# Editing a minibinder against UDP-N-acetylglucosamine 2-epimerase

This site on a Bacillota UDP-N-acetylglucosamine 2-epimerase mixes nonpolar helix faces with charged side chains and loops. A binder has to cover the greasy surfaces while offering partners to the polar groups it shields from water.

Target sequence: MYDAFDKYSKILNVKDIKLNTLFGEEIDVPKKFYYLTCHREENTKDDQTLLEIFKAMNDLDYPTIYPVHPRNKKRASRLNNLYNFKNIILCEPVGYLESTCLVKNAEKIVTDSGGLQREAFFANKKCVTLLDFECWPETMVENRNNLSKPIKSDILNNLNKIQKINDNYRPFGDGNSAMKIVDLLYKSYSERK

Starting 63-residue minibinder: DKLKEDFKDSFDYFILMVNSAYEYYELAKKIADTEEAKKKFISTLGDIIIEFILDVIDVLKEN

All structures and outcomes here were model predictions, and none was tested experimentally. Each variant was built on and compared with the reference, the best design up to that point. Edits always refer to binder residues.

## 1. Y13F + Y24K

On the binder's first helix, Y13 lay against target H69, P70 and P93, and Y24 against target Y8, Y96 and L97. The variant was predicted to be a weaker binder than the reference. It had no reliable pose, and the lost hydroxyl at 13 could not be separated from the new charge at 24.

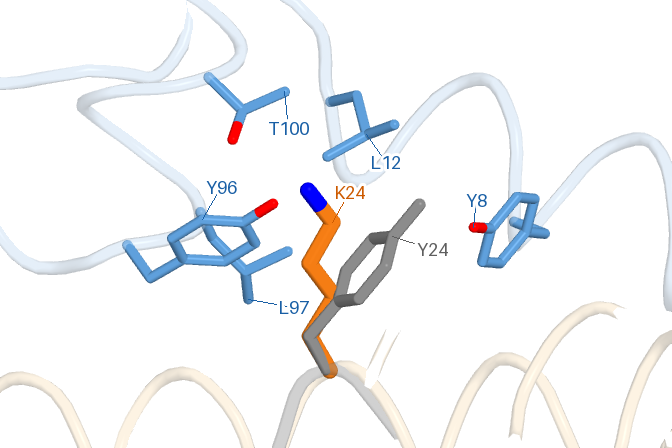
Y24K laid onto the reference pose near target Y8, Y96 and L97, with the old side chain gray, the new one orange and target residues blue. These views use one predicted model apiece and draw its polar contacts as dashes; only those that persist from model to model count as bonds in the text.

## 2. Y24F

This edit removed only the hydroxyl from the ring touching target Y8, Y96 and L97. We would expect binding to be much weaker than the reference's. The model could not place the variant confidently, and since the hydroxyl had no identified partner, the contacts did not explain why.

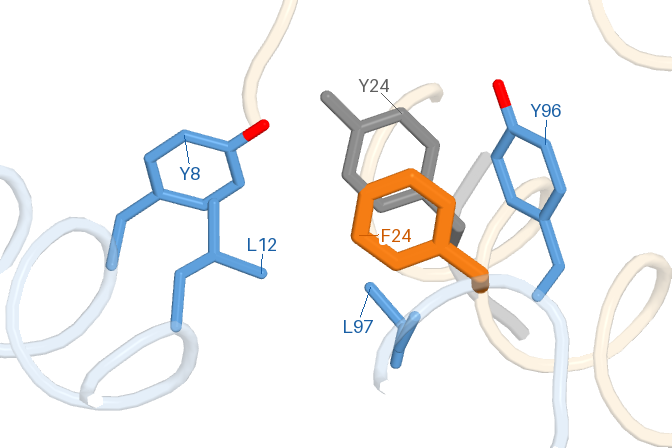
Y24F overlaid on the reference pose beside target Y8, Y96 and L97.

## 3. I31L

I31, late in the first helix, touched target Y8. The predicted change in binding was negligible, and the edit was not kept. Leucine touched target I11 instead, apparently trading one nonpolar contact for another.

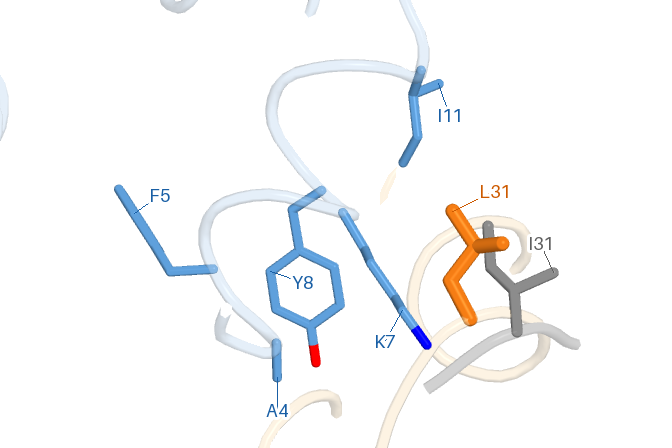
I31L with target K7, Y8 and I11.

## 4. I53S

I53, on the second helix, rested on target L185. Against the reference, the variant roughly tied on predicted affinity and was set aside. Serine made no lasting target contact, suggesting that this packing contributed little.

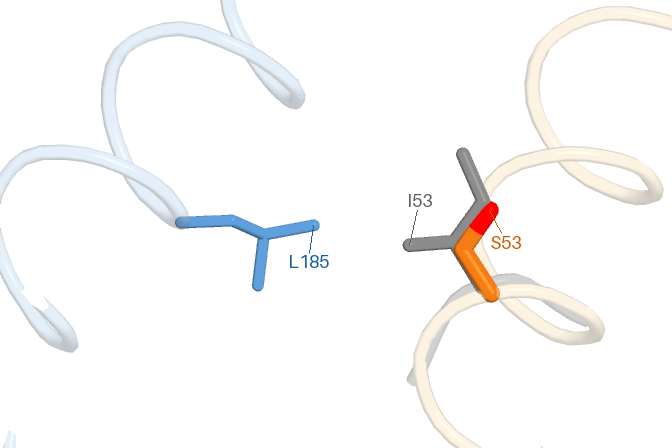
I53S beside target L185.

## 5. L16N

L16, midway along the first helix, leaned on target P93. The variant was modelled as an about equally effective binder, so leucine stayed. Asparagine held no consistent contact, which implied that the packing on P93 was dispensable here.

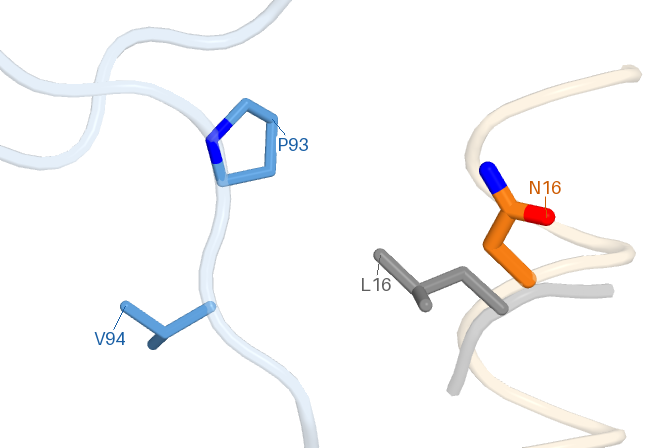
L16N near target P93 and V94.

## 6. A21L

A21, in the first helix, only grazed target Y96. Binding would be expected to fall far below the reference's. No dependable pose emerged, perhaps because leucine needed more room than this position offered.

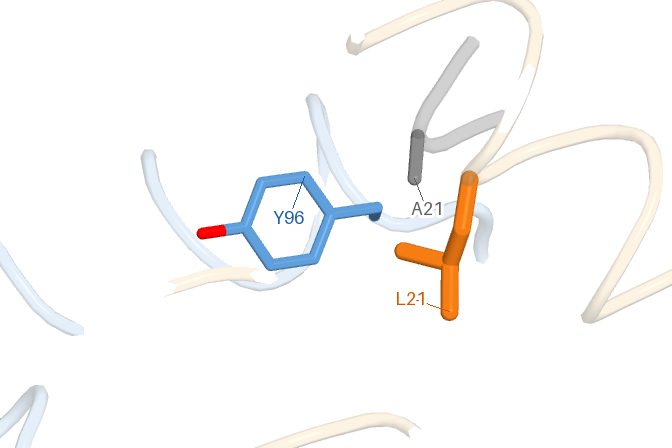
A21L laid onto the reference pose next to target Y96.

## 7. I50M

I50, on the second helix, packed against target I181. The computed change in binding was an increase, and the variant became the reference. Methionine reached target L184 and L185 as well as I181, so its longer, flexible chain probably fitted this nonpolar helix face better. Binder S10 also gained a hydrogen bond to target R71, but had done so in the neutral variants too.

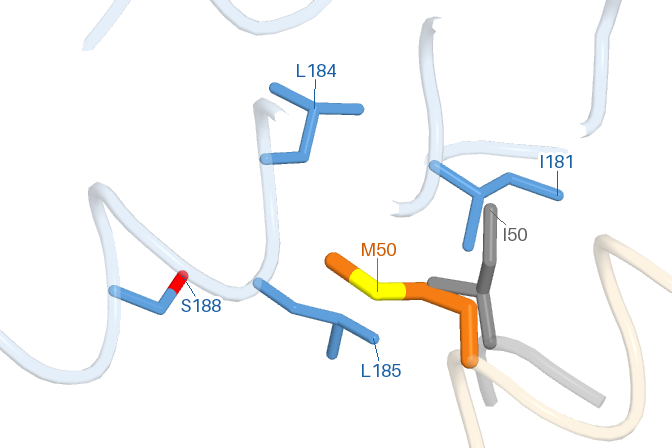
I50M with target I181, L184 and L185.

## 8. L27R

L27, in the first helix, had touched target I11 at the start but lacked a steady contact in this reference. The variant won on predicted affinity by a wide margin and was carried forward. Arginine lay across target I11 and L97, while binder L16, S20 and A21 gained contacts along target G95 to L97. Its long stem could plausibly cover nonpolar surface while leaving the charged tip free for polar partners.

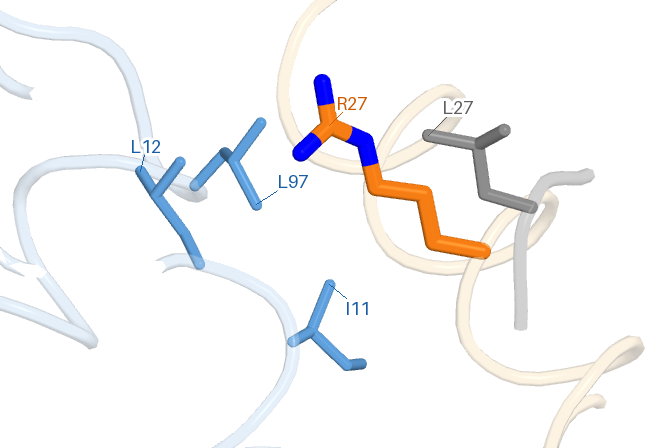
L27R with target I11, L12 and L97.

## 9. L16S + D58F

L16 touched target P93 and G95. D58, late in the second helix, formed a salt bridge with target R40 and a hydrogen bond to the target's E41 backbone, though it sat near acidic side chains. The variant was predicted to be a far weaker binder. It lacked a credible pose. The earlier tolerance of L16N cast suspicion on D58F, but neither edit was tested alone.

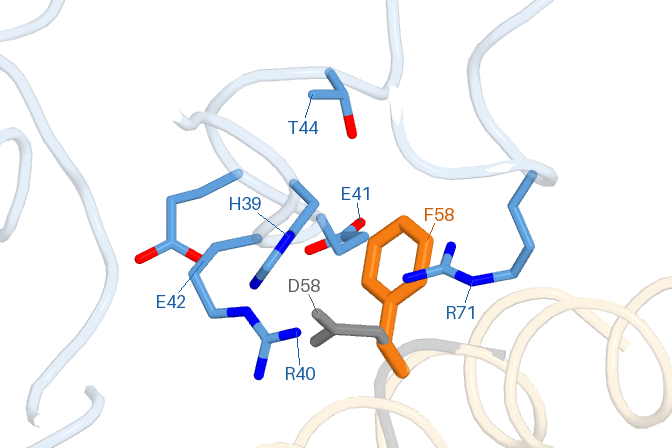
D58F overlaid on the reference pose near target R40, E41 and E42.

## 10. D9L + Y13D

In the first helix, D9 touched target P70, and Y13 covered target H39, H69, P70 and P93. For this variant we would expect much weaker binding than the reference's. Its placement was uncertain. Swapping a broad ring for a short carboxylate may have stripped away packing, although D9L could also have contributed.

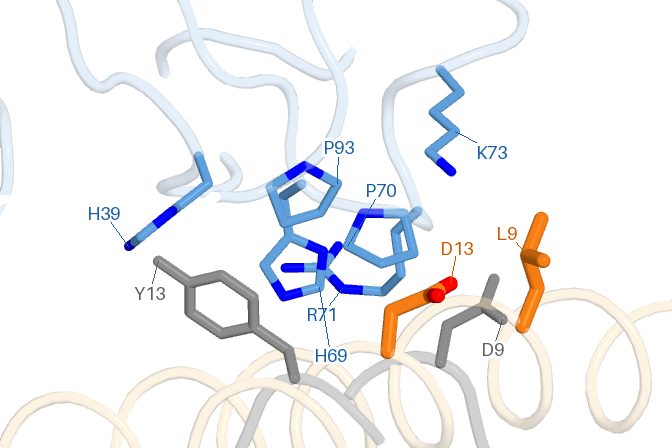
D9L and Y13D laid onto the reference pose near target H69, P70, R71 and P93.

## 11. M17Q

M17, in the first helix, lay against target G95 and Y96. The predicted change in binding was an increase, making this the new reference. Glutamine still touched G95 and added hydrogen bonds to the target backbone at V94 and Y96. An amide of similar reach probably satisfied polar groups that methionine could only cover.

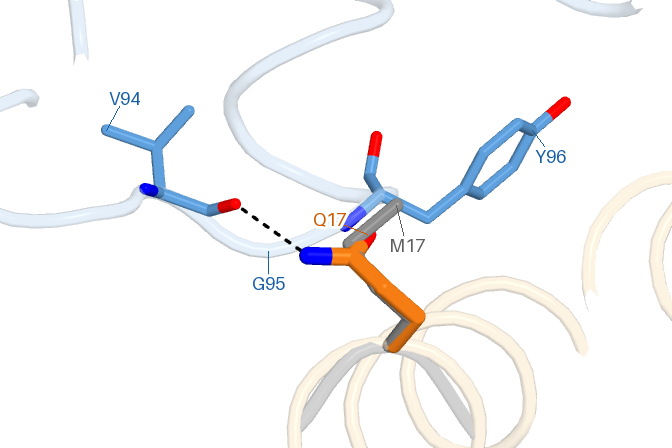
M17Q with target V94, G95 and Y96.

## 12. E23W

E23, in the first helix, just brushed target L97. Against the reference, the variant lost on predicted affinity. Tryptophan settled on L97, but binder R27 lost both its own contact there and a hydrogen bond it had been making to the target's I11 backbone. The bulky ring seemed to displace a more useful neighbor.

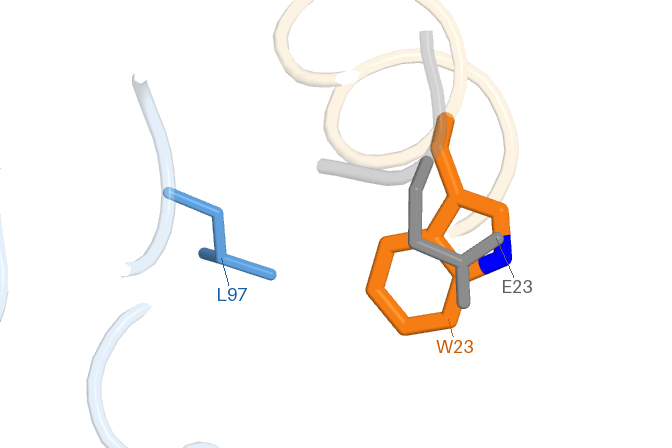
E23W beside target L97.

## 13. R27Y

R27 packed against target I11 and L97 and hydrogen-bonded to the I11 backbone. The variant was modelled as a much weaker binder. Tyrosine kept only the packing on I11, suggesting that a rigid ring could not match arginine's reach and hydrogen bonding.

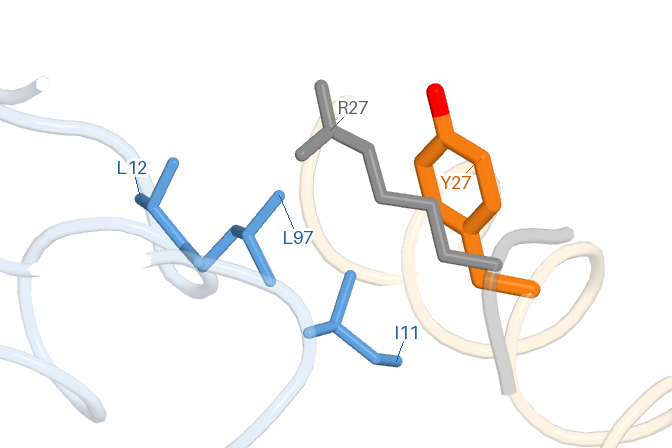
R27Y with target I11, L12 and L97.

## 14. R27W

Tryptophan replaced the same arginine, which spanned target I11 and L97. Expected binding was far weaker than the reference's. The ring touched target Y8 and I11 but missed L97 and the backbone hydrogen bond, and binder E36 lost its salt bridge to target K7. As with leucine and tyrosine, nonpolar bulk appeared to be a poor substitute for arginine.

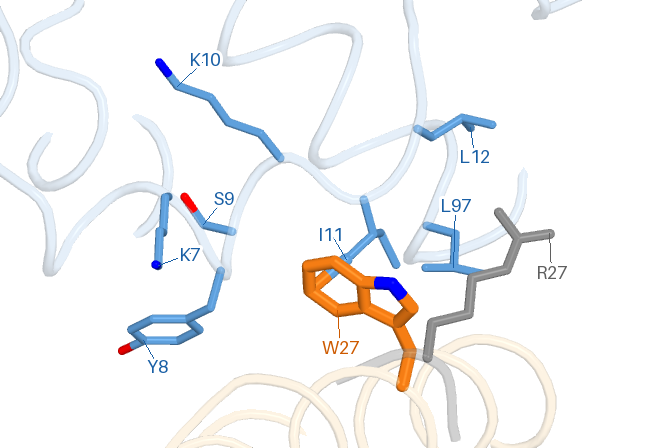
R27W with target K7, Y8, I11 and L97.

## 15. L54V

L54, on the second helix, hydrogen-bonded to target R40 through its own backbone. The computed change in binding was essentially none, and the reference stood. Valine packed against R40, while binder D55 and D58 each lost a contact with it. Gains and losses may have cancelled.

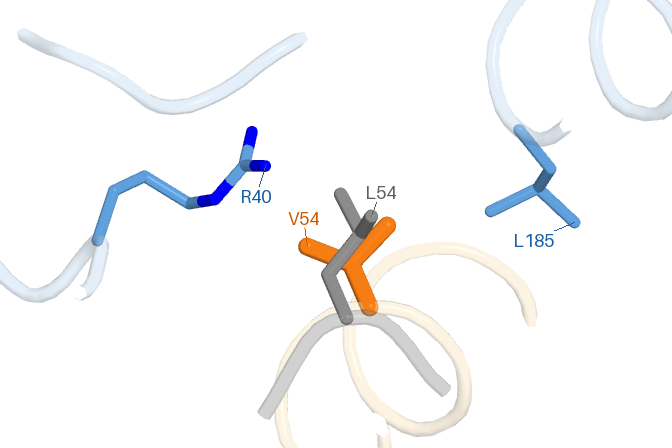
L54V with target R40 and L185.

## 16. E51L

E51, midway along the second helix, hydrogen-bonded to target S113 and the backbone of G114. The variant lost heavily to the reference on predicted affinity. Leucine only skimmed target H39 and S113, and binder L54 and D55 lost their polar links to target R40. A hydrocarbon likely left this polar pocket without a partner.

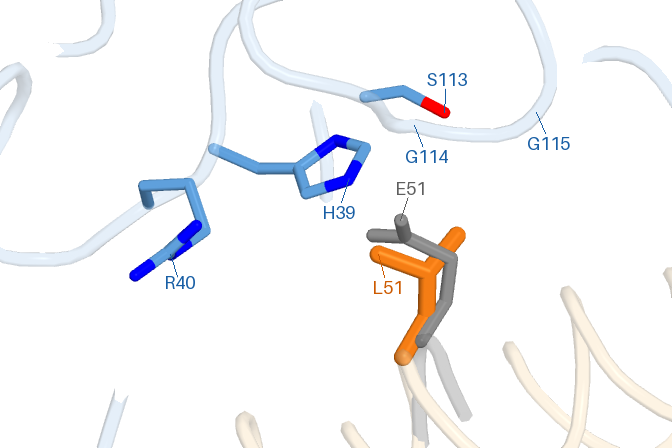
E51L with target H39, R40, S113 and G114.

## 17. Y24F + T44A

Y24 touched target Y8, I11, Y96 and L97, while T44, on the second helix, packed against and hydrogen-bonded to target Y96. The variant was predicted to be a stronger binder and became the reference. Both new residues kept the packing, the hydrogen bond from position 44 disappeared, and binder E51 gained a salt bridge to target R40.

Y24F alone had fared very poorly in the starting design. Removing both hydroxyls may have suited the surroundings of target Y96, or the intervening edits may have made phenylalanine tolerable. Neither edit could be credited separately.

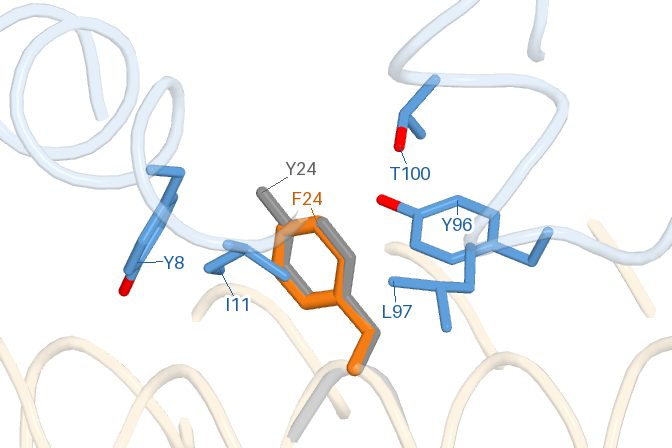
Y24F with target Y8, I11, Y96 and L97.

## 18. E51P

E51 now paired with target R40 as well as S113 and the G114 backbone. We would expect the variant to bind much more weakly than the reference. No trustworthy pose was found. Like leucine, proline removed the carboxylate, and it may also have distorted the helix.

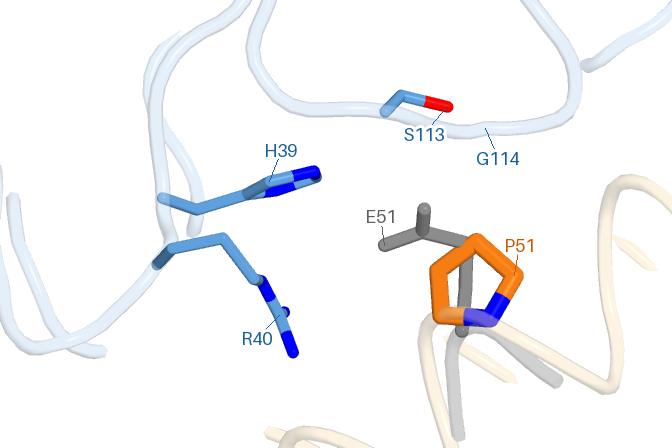
E51P overlaid on the reference pose near target R40, S113 and G114.

## What this target wants

The best design, variant 17, carried M17Q + Y24F + L27R + T44A + I50M. It had a confidently modelled interface and was predicted to bind far better than the start.

Final sequence: DKLKEDFKDSFDYFILQVNSAYEFYERAKKIADTEEAKKKFISALGDIIMEFILDVIDVLKEN

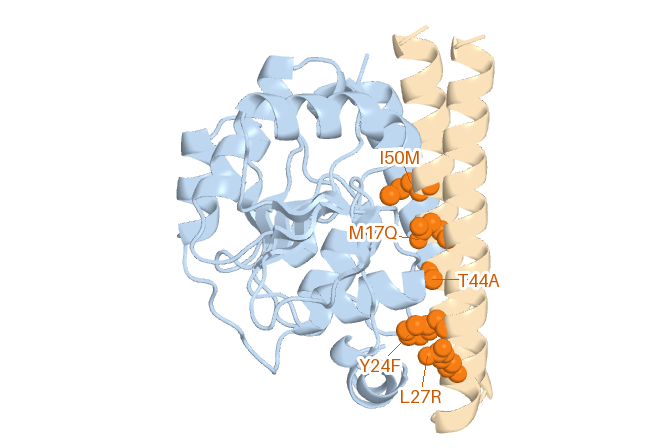
The final complex, with the target pale blue, the binder pale orange and the side chains that differ from the start as orange spheres.

On the binder's first helix, the predictions favored arginine at 27 to span target I11 and L97, and glutamine at 17 to meet the target backbone at V94 and Y96. Aromatic rings were retained at 13, over target P70 and P93, and at 24, among target Y8, I11, Y96 and L97. Phenylalanine at 24 was favored only in the later design, together with alanine at 44.

On the second helix, they favored methionine at 50 against target I181 and L185, and glutamate at 51 for target R40, S113 and G114. Binder D47, D55 and D58 supplied further salt bridges to the target's arginines, though none was edited alone.

Binder positions 16, 31, 53 and 54 each tolerated a single substitution with little predicted effect. The predictions argued against extra bulk at 21 or 23, aromatic rings at 27, and removing the carboxylate at 51.